# Binder mutations against Porphyromonas adenosylhomocysteine nucleosidase

The target is adenosylhomocysteine nucleosidase from Porphyromonas.

Target sequence: MDTNKPLRYGGATKILLVAAMPKEVQELLPLFSEPPKKEVSPLGFEGWKGTTHKGQSLLVLTTGIGKVSAAVATTEAIHLFAPSLILNIGVSGTLSTSVERGDIVVANWVCYHDVYCGAEIPYGQVQGYPLRYPVETSLVEKFRETEVPFHLGGVACGDRFLSSPAEFSFIKANFPDALALDMESAAVAQTAYIHRLPLMVIRLISDTPDRADGYAQYRRFWGEKAFRSERFAAIHKLINAI

Starting minibinder sequence: MTELEKIFAHAAEHMSKEDYEEFVELYNKIRNSDSDLFVLKLNIKPNGDAVLYLADYEVGIIEYFVIKK

A model of the two together, with the target as the first chain:
Amino acid sequence: MDTNKPLRYGGATKILLVAAMPKEVQELLPLFSEPPKKEVSPLGFEGWKGTTHKGQSLLVLTTGIGKVSAAVATTEAIHLFAPSLILNIGVSGTLSTSVERGDIVVANWVCYHDVYCGAEIPYGQVQGYPLRYPVETSLVEKFRETEVPFHLGGVACGDRFLSSPAEFSFIKANFPDALALDMESAAVAQTAYIHRLPLMVIRLISDTPDRADGYAQYRRFWGEKAFRSERFAAIHKLINAI
Amino acid sequence: MTELEKIFAHAAEHMSKEDYEEFVELYNKIRNSDSDLFVLKLNIKPNGDAVLYLADYEVGIIEYFVIKK
């Protein structure tokens, strides 16, 4: 690929929305303007197909947790649904001091934090691919117009729920600009890159593991129905502006 | 009035008796399960039609109620 950039977003008529967990997906099903049809893919991934409030075609897909499941489910859905835009939505941790629990991060790049291809390749880079996967940013002004607050910044991805000071130190040293950490985004980004499809990644911060017990915060986030409901309503406003 | 109270008031006023009774029954089933994961959302369209969404995947409920003006 010349320049290693994704194709510019030219207007979405078919949106593929991927999220890892059923509890994330069920928070996103209100995006359908009418009751959608539940479908299970040939590989067994659960999805919901219908239309947005603007009449765009929408498939919401549960990918499962982690890089491999996210890539497999996304690839299958790309071939079956033929989307013009991919959205990755989910909860995330943060090690950034400028981002708080409950904040929304819209990615302006995505990278792996758990890939090492040798001393001659920057840490996080899969050899032969970009270190930082580009994402679609032409819609950021539409997001600004909703007046929903969000951070524009990086997302670092790996197959780990980070829980130790050594892990935190490593991530902060190697990816100081990352605002959110998750387990799927870069796999979706690499998949979109290979398919030459535009991608947006939106992450909702559930925990700040270097400041307090991250897993306890994560569990509490899912138990805080009023807070969670309000935060996903904010995400709905962003997505509805697309 | 709370968001929950607003949703129930709208449902009571605009849903058919049959749909309202089903909605209340499913909501109570979720409440009796002690799950905190449920979603309840009312989307009112500009023309006054609405969709009431009730879900909790741990209980096995994902339901939409279409409300015509």

All structures and binding effects here are computed by a model, not measured.

## A55L

Ala55, on the binder's second strand, only grazes target Gln26. How does leucine fare there?

The variant is predicted to bind much more weakly than the starting baseline. No reliable complex emerges, perhaps because leucine needs more room than this site offers.

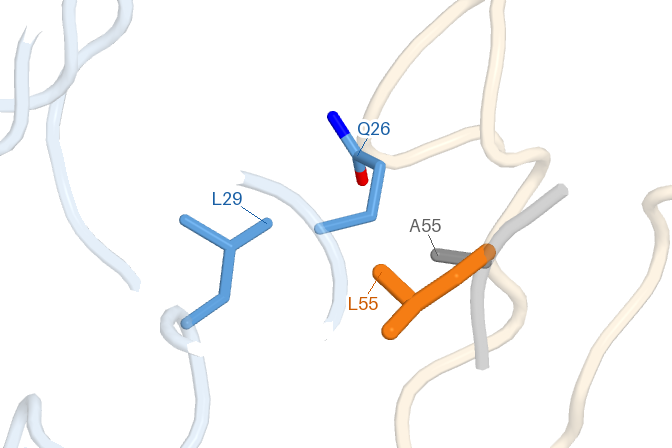
A55L, with the old side chain in gray, the new one in orange, and target Gln26 and Leu29 in blue. Each close-up shows one of several predicted models, with close polar atoms joined by dashes; the text counts only contacts that most of the models share.

## K45E

Lys45, on the binder's first strand, forms a salt bridge with target Glu34. What does reversing its charge do?

Predicted binding is sharply reduced, and the binder's placement becomes uncertain. An attraction probably turns into repulsion between two acidic side chains.

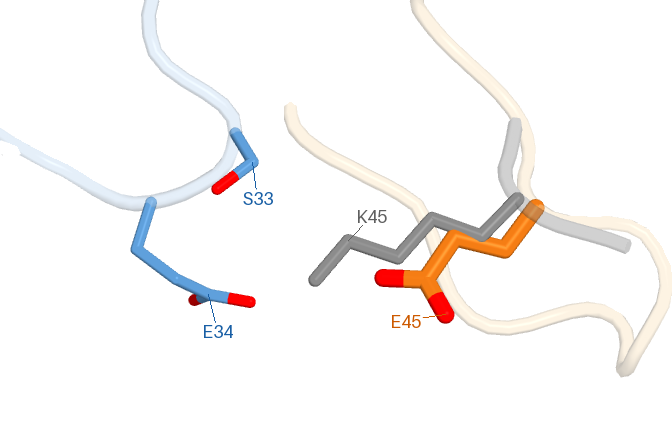
K45E overlaid on the baseline pose, with target Ser33 and Glu34.

## K41L and I62M

Binder Lys41 (first strand) rests on target Pro30, and binder Ile62 (third strand) on target Leu29 and Trp48. What happens when they become leucine and methionine?

The pair is predicted to be very damaging. Both new residues keep the same partners, so the contacts do not explain the loss.

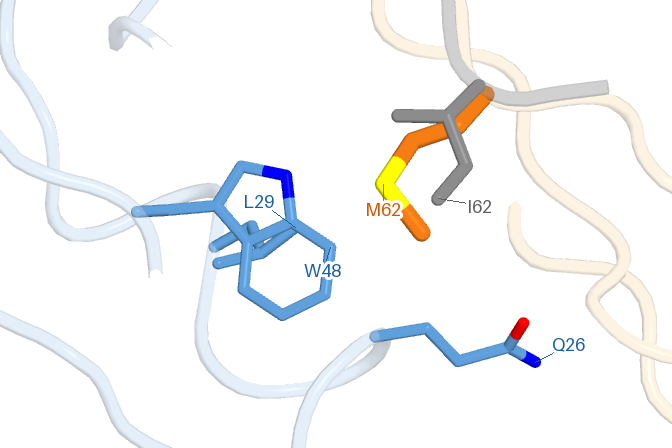
I62M with target Gln26, Leu29 and Trp48.

## F38S and Y57E

In the binder's loops, Phe38 touches target Lys225, while Tyr57 touches target Pro22, Lys23 and Gln26. Their backbones hydrogen-bond to target Arg228 and Gln26, respectively. How do serine and glutamate compare?

This variant is predicted to bind far more weakly and has no dependable pose. Lost aromatic packing may be responsible, though this step cannot separate the mutations.

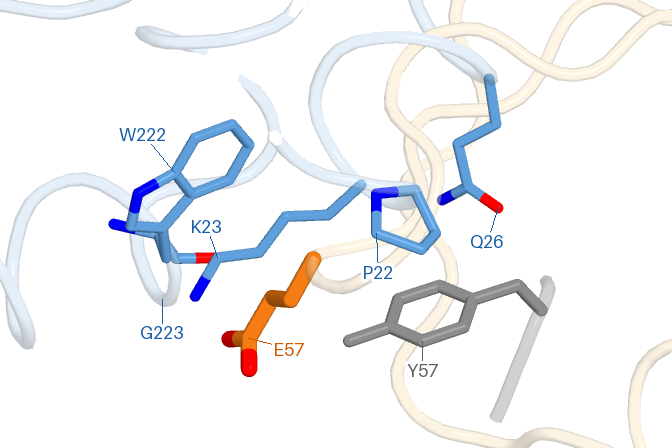
Y57E overlaid on the baseline pose, with target Pro22, Lys23 and Gln26.

## N43K

Asn43, on the binder's first strand, hydrogen-bonds to the backbone of target Pro30. What follows from a change to lysine?

Predicted binding is greatly reduced, with no clear docking arrangement. Lysine may be too long and flexible to replace the compact amide.

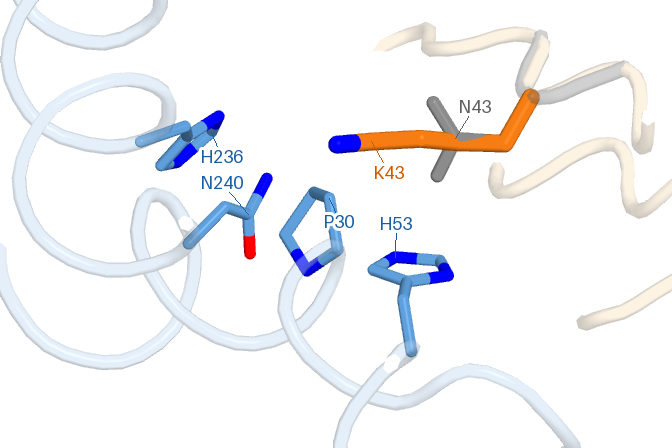
N43K overlaid on the baseline pose, with target Pro30, His53 and His236.

## V51L

Val51, on the binder's second strand, lightly brushes target Ser33. What does the longer leucine do?

The variant is predicted to bind more tightly and becomes the baseline. Leu51 lies against target Glu34 and Pro35, suggesting that it reaches a loop surface that valine misses.

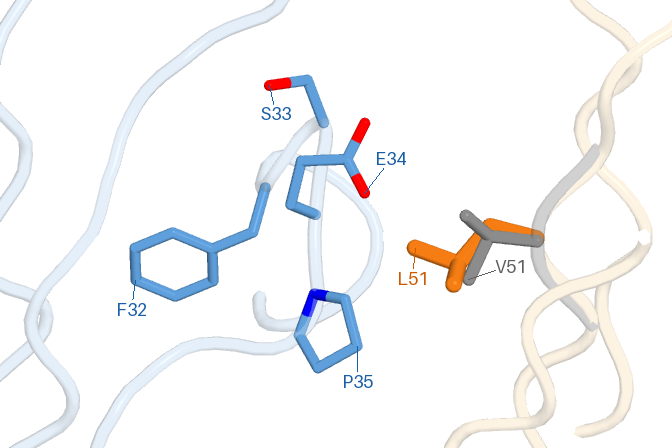
V51L with target Ser33, Glu34 and Pro35.

## Y53R and Y57F

Binder Tyr53 (second strand) covers target Leu29 and Pro30 and hydrogen-bonds to the backbone of target Gln26. The binder's loop residue Tyr57 meets target Pro22 and Gln26. What if they become arginine and phenylalanine?

Together they are predicted to be highly damaging, leaving no credible pose. Losing the ring at 53, the hydroxyl at 57, or both could be the cause.

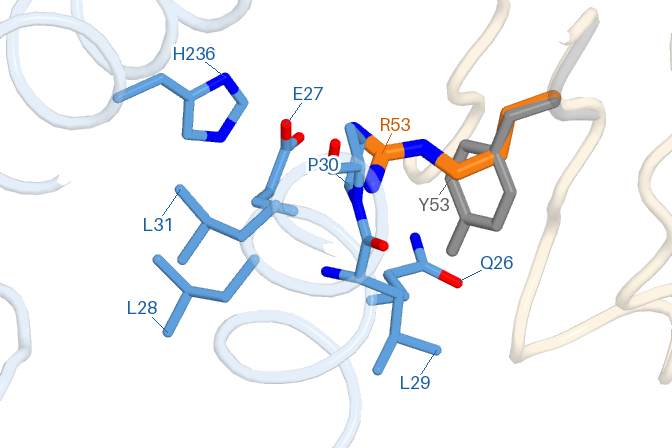
Y53R overlaid on the baseline pose, with target Gln26, Leu29 and Pro30.

## R31E

Arg31, on the binder's second helix, has no consistent target contact. Does a switch to glutamate matter?

It does: predicted binding is strongly reduced. Glu31 finds no steady partner either, and binder Ile62 loses touch with target Leu29. The contacts give no direct explanation.

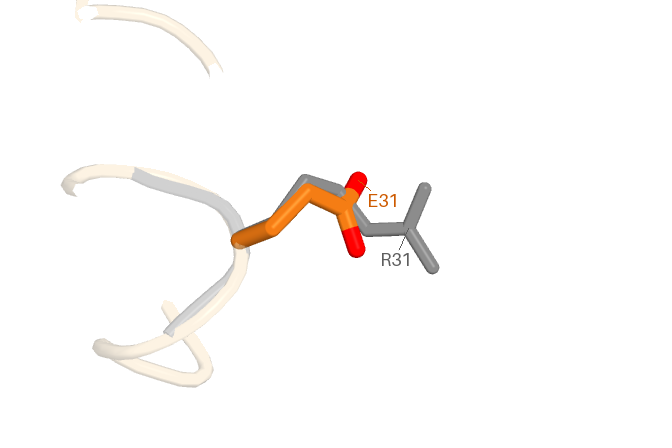
R31E with the baseline binder overlaid on the new pose and no target residue near enough to draw.

## Y64V

Tyr64, on the binder's third strand, sits against target Pro35 and Pro36 and hydrogen-bonds to the backbone of target Leu29. How does valine compare?

The design is predicted to bind much more weakly, and its position on the target is unresolved. Valine is probably too small to cover the prolines as a ring can.

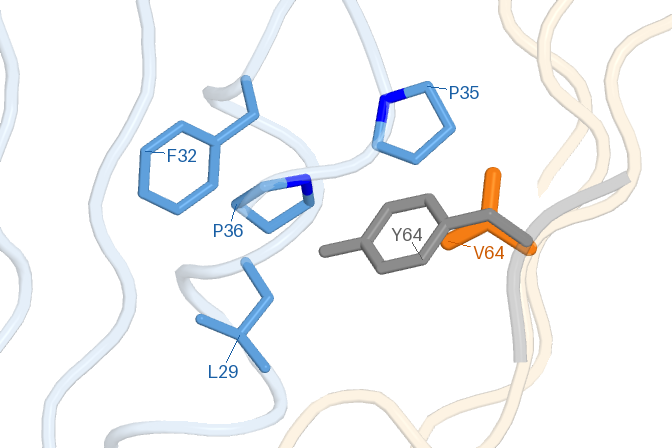
Y64V overlaid on the baseline pose, with target Leu29, Pro35 and Pro36.

## V66T

Val66, on the binder's third strand, contacts target Pro35. What is the effect of the similarly shaped threonine?

This mutation is predicted to be severely damaging, and no trustworthy complex results. A polar hydroxyl may be a poor substitute for a methyl group beside the nonpolar proline ring.

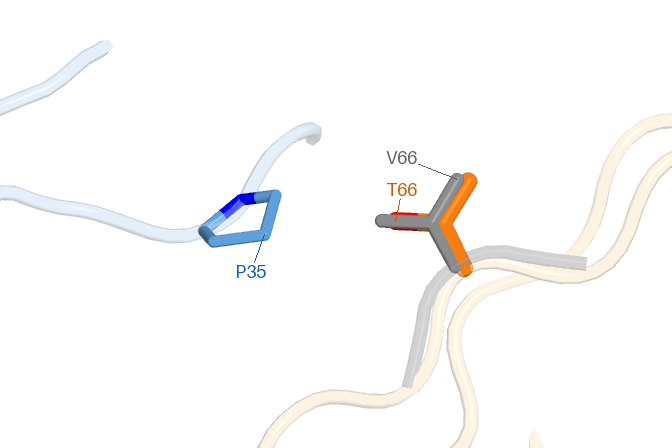
V66T overlaid on the baseline pose, with target Pro35.

## F38G and Y64W

The binder's loop residue Phe38 touches target Lys225 and bonds through its backbone to target Arg228. Binder Tyr64 meets the target's Pro35, Pro36 and Leu29 backbone. What do glycine and tryptophan do in their places?

Predicted binding is improved, and both mutations join V51L in the baseline. Gly38 keeps the backbone bond. Trp64 loses tyrosine's hydrogen bond but spreads over target Leu29, Pro35, Pro36 and Trp48, while binder Ile62 leaves target Leu29. Broader nonpolar coverage may help, but neither mutation can be credited alone.

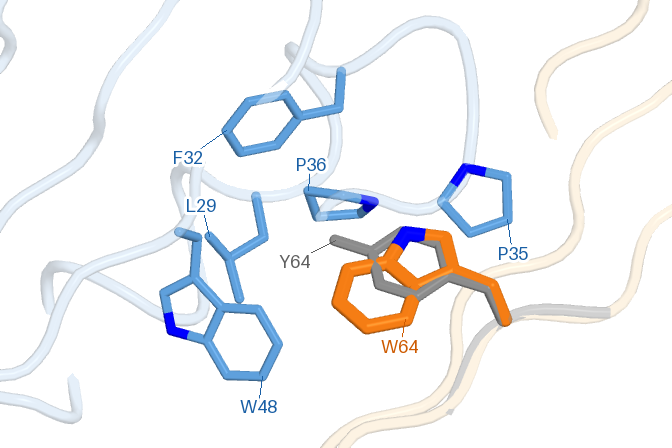
Y64W with target Leu29, Pro35, Pro36 and Trp48.

## L37D and E63A

Leu37, in a binder loop, leans on target Lys23 and Trp222, and its backbone bonds to target Gln26. Binder Glu63 (third strand) has no regular target partner. How do aspartate and alanine fare?

The variant is predicted to bind more weakly. Asp37 keeps the backbone bond and adds a salt bridge to target Lys23, but loses target Trp222. Binder Asn43 regains its bond to target Pro30. Lost hydrophobic contact may outweigh these gains, though E63A could contribute.

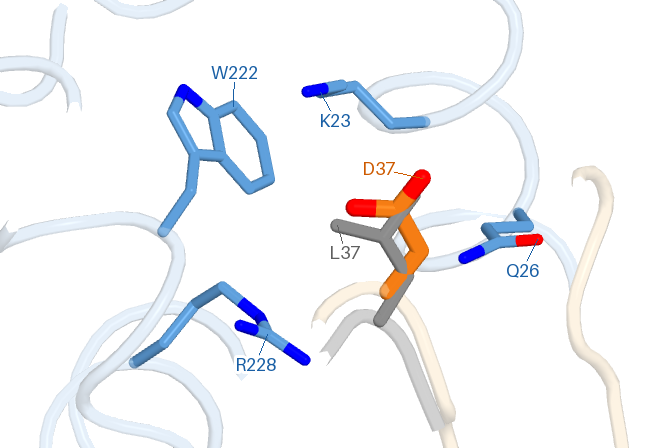
L37D with target Lys23, Gln26 and Trp222.

## Y57F

The binder's loop residue Tyr57 now rests on target Pro22, with its backbone bonded to target Gln26. What happens when only its hydroxyl is removed?

Predicted binding is greatly reduced, with no well-defined pose. The hydroxyl appears to matter, although the contacts do not show why, since phenylalanine could make the same backbone bond.

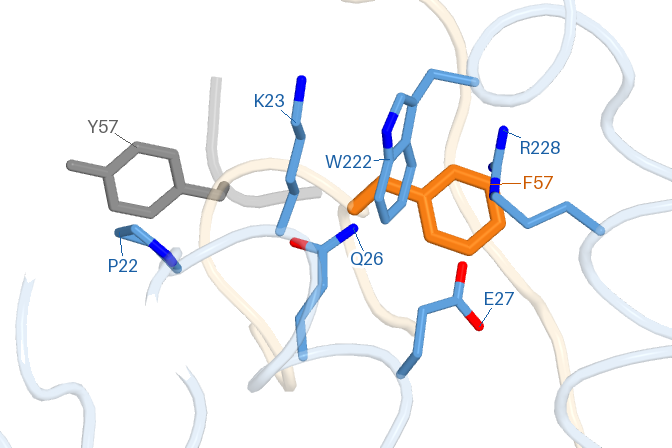
Y57F overlaid on the baseline pose, with target Pro22, Lys23 and Gln26.

## R31E alongside Gly38 and Trp64

Binder Arg31 still lacks a steady target contact, but the baseline now carries F38G and Y64W. What does glutamate do at this helix position?

Here it is predicted to be advantageous, and it enters the baseline. Glu31 forms a salt bridge with target Lys225. Binder Asn43 also regains its bond to target Pro30, and binder Tyr53 adds packing against target Gln26. Removing binder Phe38 may have freed that lysine, which would explain why the same mutation fares differently in the earlier step.

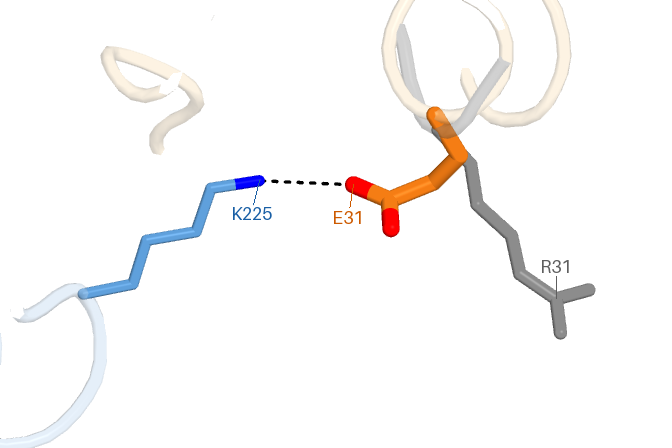
R31E with target Lys225.

## G38Y

Gly38, in a binder loop, hydrogen-bonds through its backbone to target Arg228. What does tyrosine bring?

This design is predicted to bind far more weakly. Tyr38 merely skims target Gln26, and both the backbone bond and binder Glu31's salt bridge disappear. Since phenylalanine fits in earlier designs, a ring here probably conflicts with the arrangement that lets Glu31 reach target Lys225.

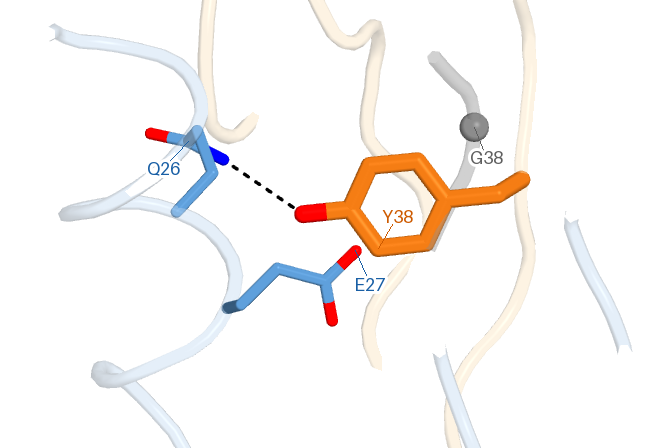
G38Y with target Gln26 and Glu27.

## G38D and Y53S

Binder Gly38 bonds to target Arg228, while binder Tyr53 covers target Gln26, Leu29 and Pro30 and bonds to that glutamine's backbone. What results from aspartate in the loop and serine on the strand?

Predicted binding is steeply reduced, and no convincing pose remains. Serine likely gives up the ring's packing, and aspartate may disturb the loop, but their shares are unknown.

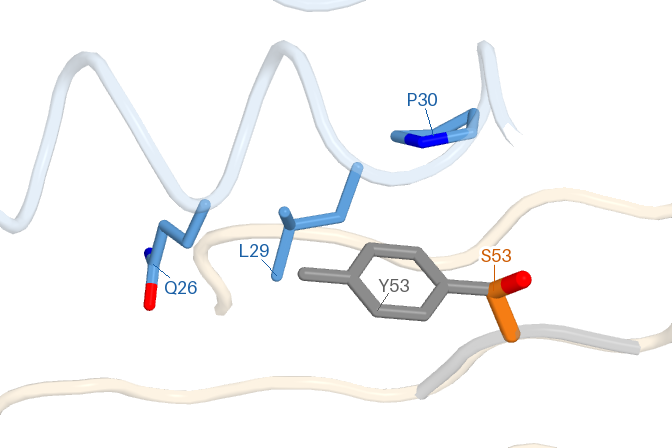
Y53S overlaid on the baseline pose, with target Gln26, Leu29 and Pro30.

## V51L, F38G, Y64W and R31E together

The best design carries these four mutations. It is predicted to bind far more tightly than the start, with a confidently modelled interface.

Final sequence: MTELEKIFAHAAEHMSKEDYEEFVELYNKIENSDSDLGVLKLNIKPNGDALLYLADYEVGIIEWFVIKK

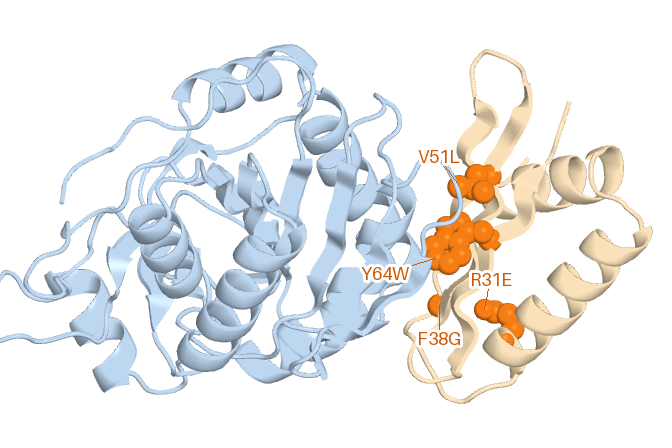
The final complex, with the target pale blue, the binder pale orange, and side chains that differ from the start as orange spheres.

The predictions favor binder strands that cover the target's Leu29, Pro30, Pro35, Pro36 and Trp48 with aromatic and nonpolar side chains: Leu51, Tyr53, Ile62, Val66 and Trp64, the last tested only alongside a change at 38. In the binder's loops, they favor Tyr57 with its hydroxyl, and probably a hydrophobic Leu37 against target Trp222.

Among polar contacts, they favor binder Lys45 opposite target Glu34, binder Asn43 at the backbone of target Pro30, and binder Glu31 opposite target Lys225 once Gly38 and Trp64 are in place. On the binder, they argue against bulk at 55, an acid at 45, lysine at 43, a small residue at 64, polarity at 66, and a ring at 38 combined with Glu31.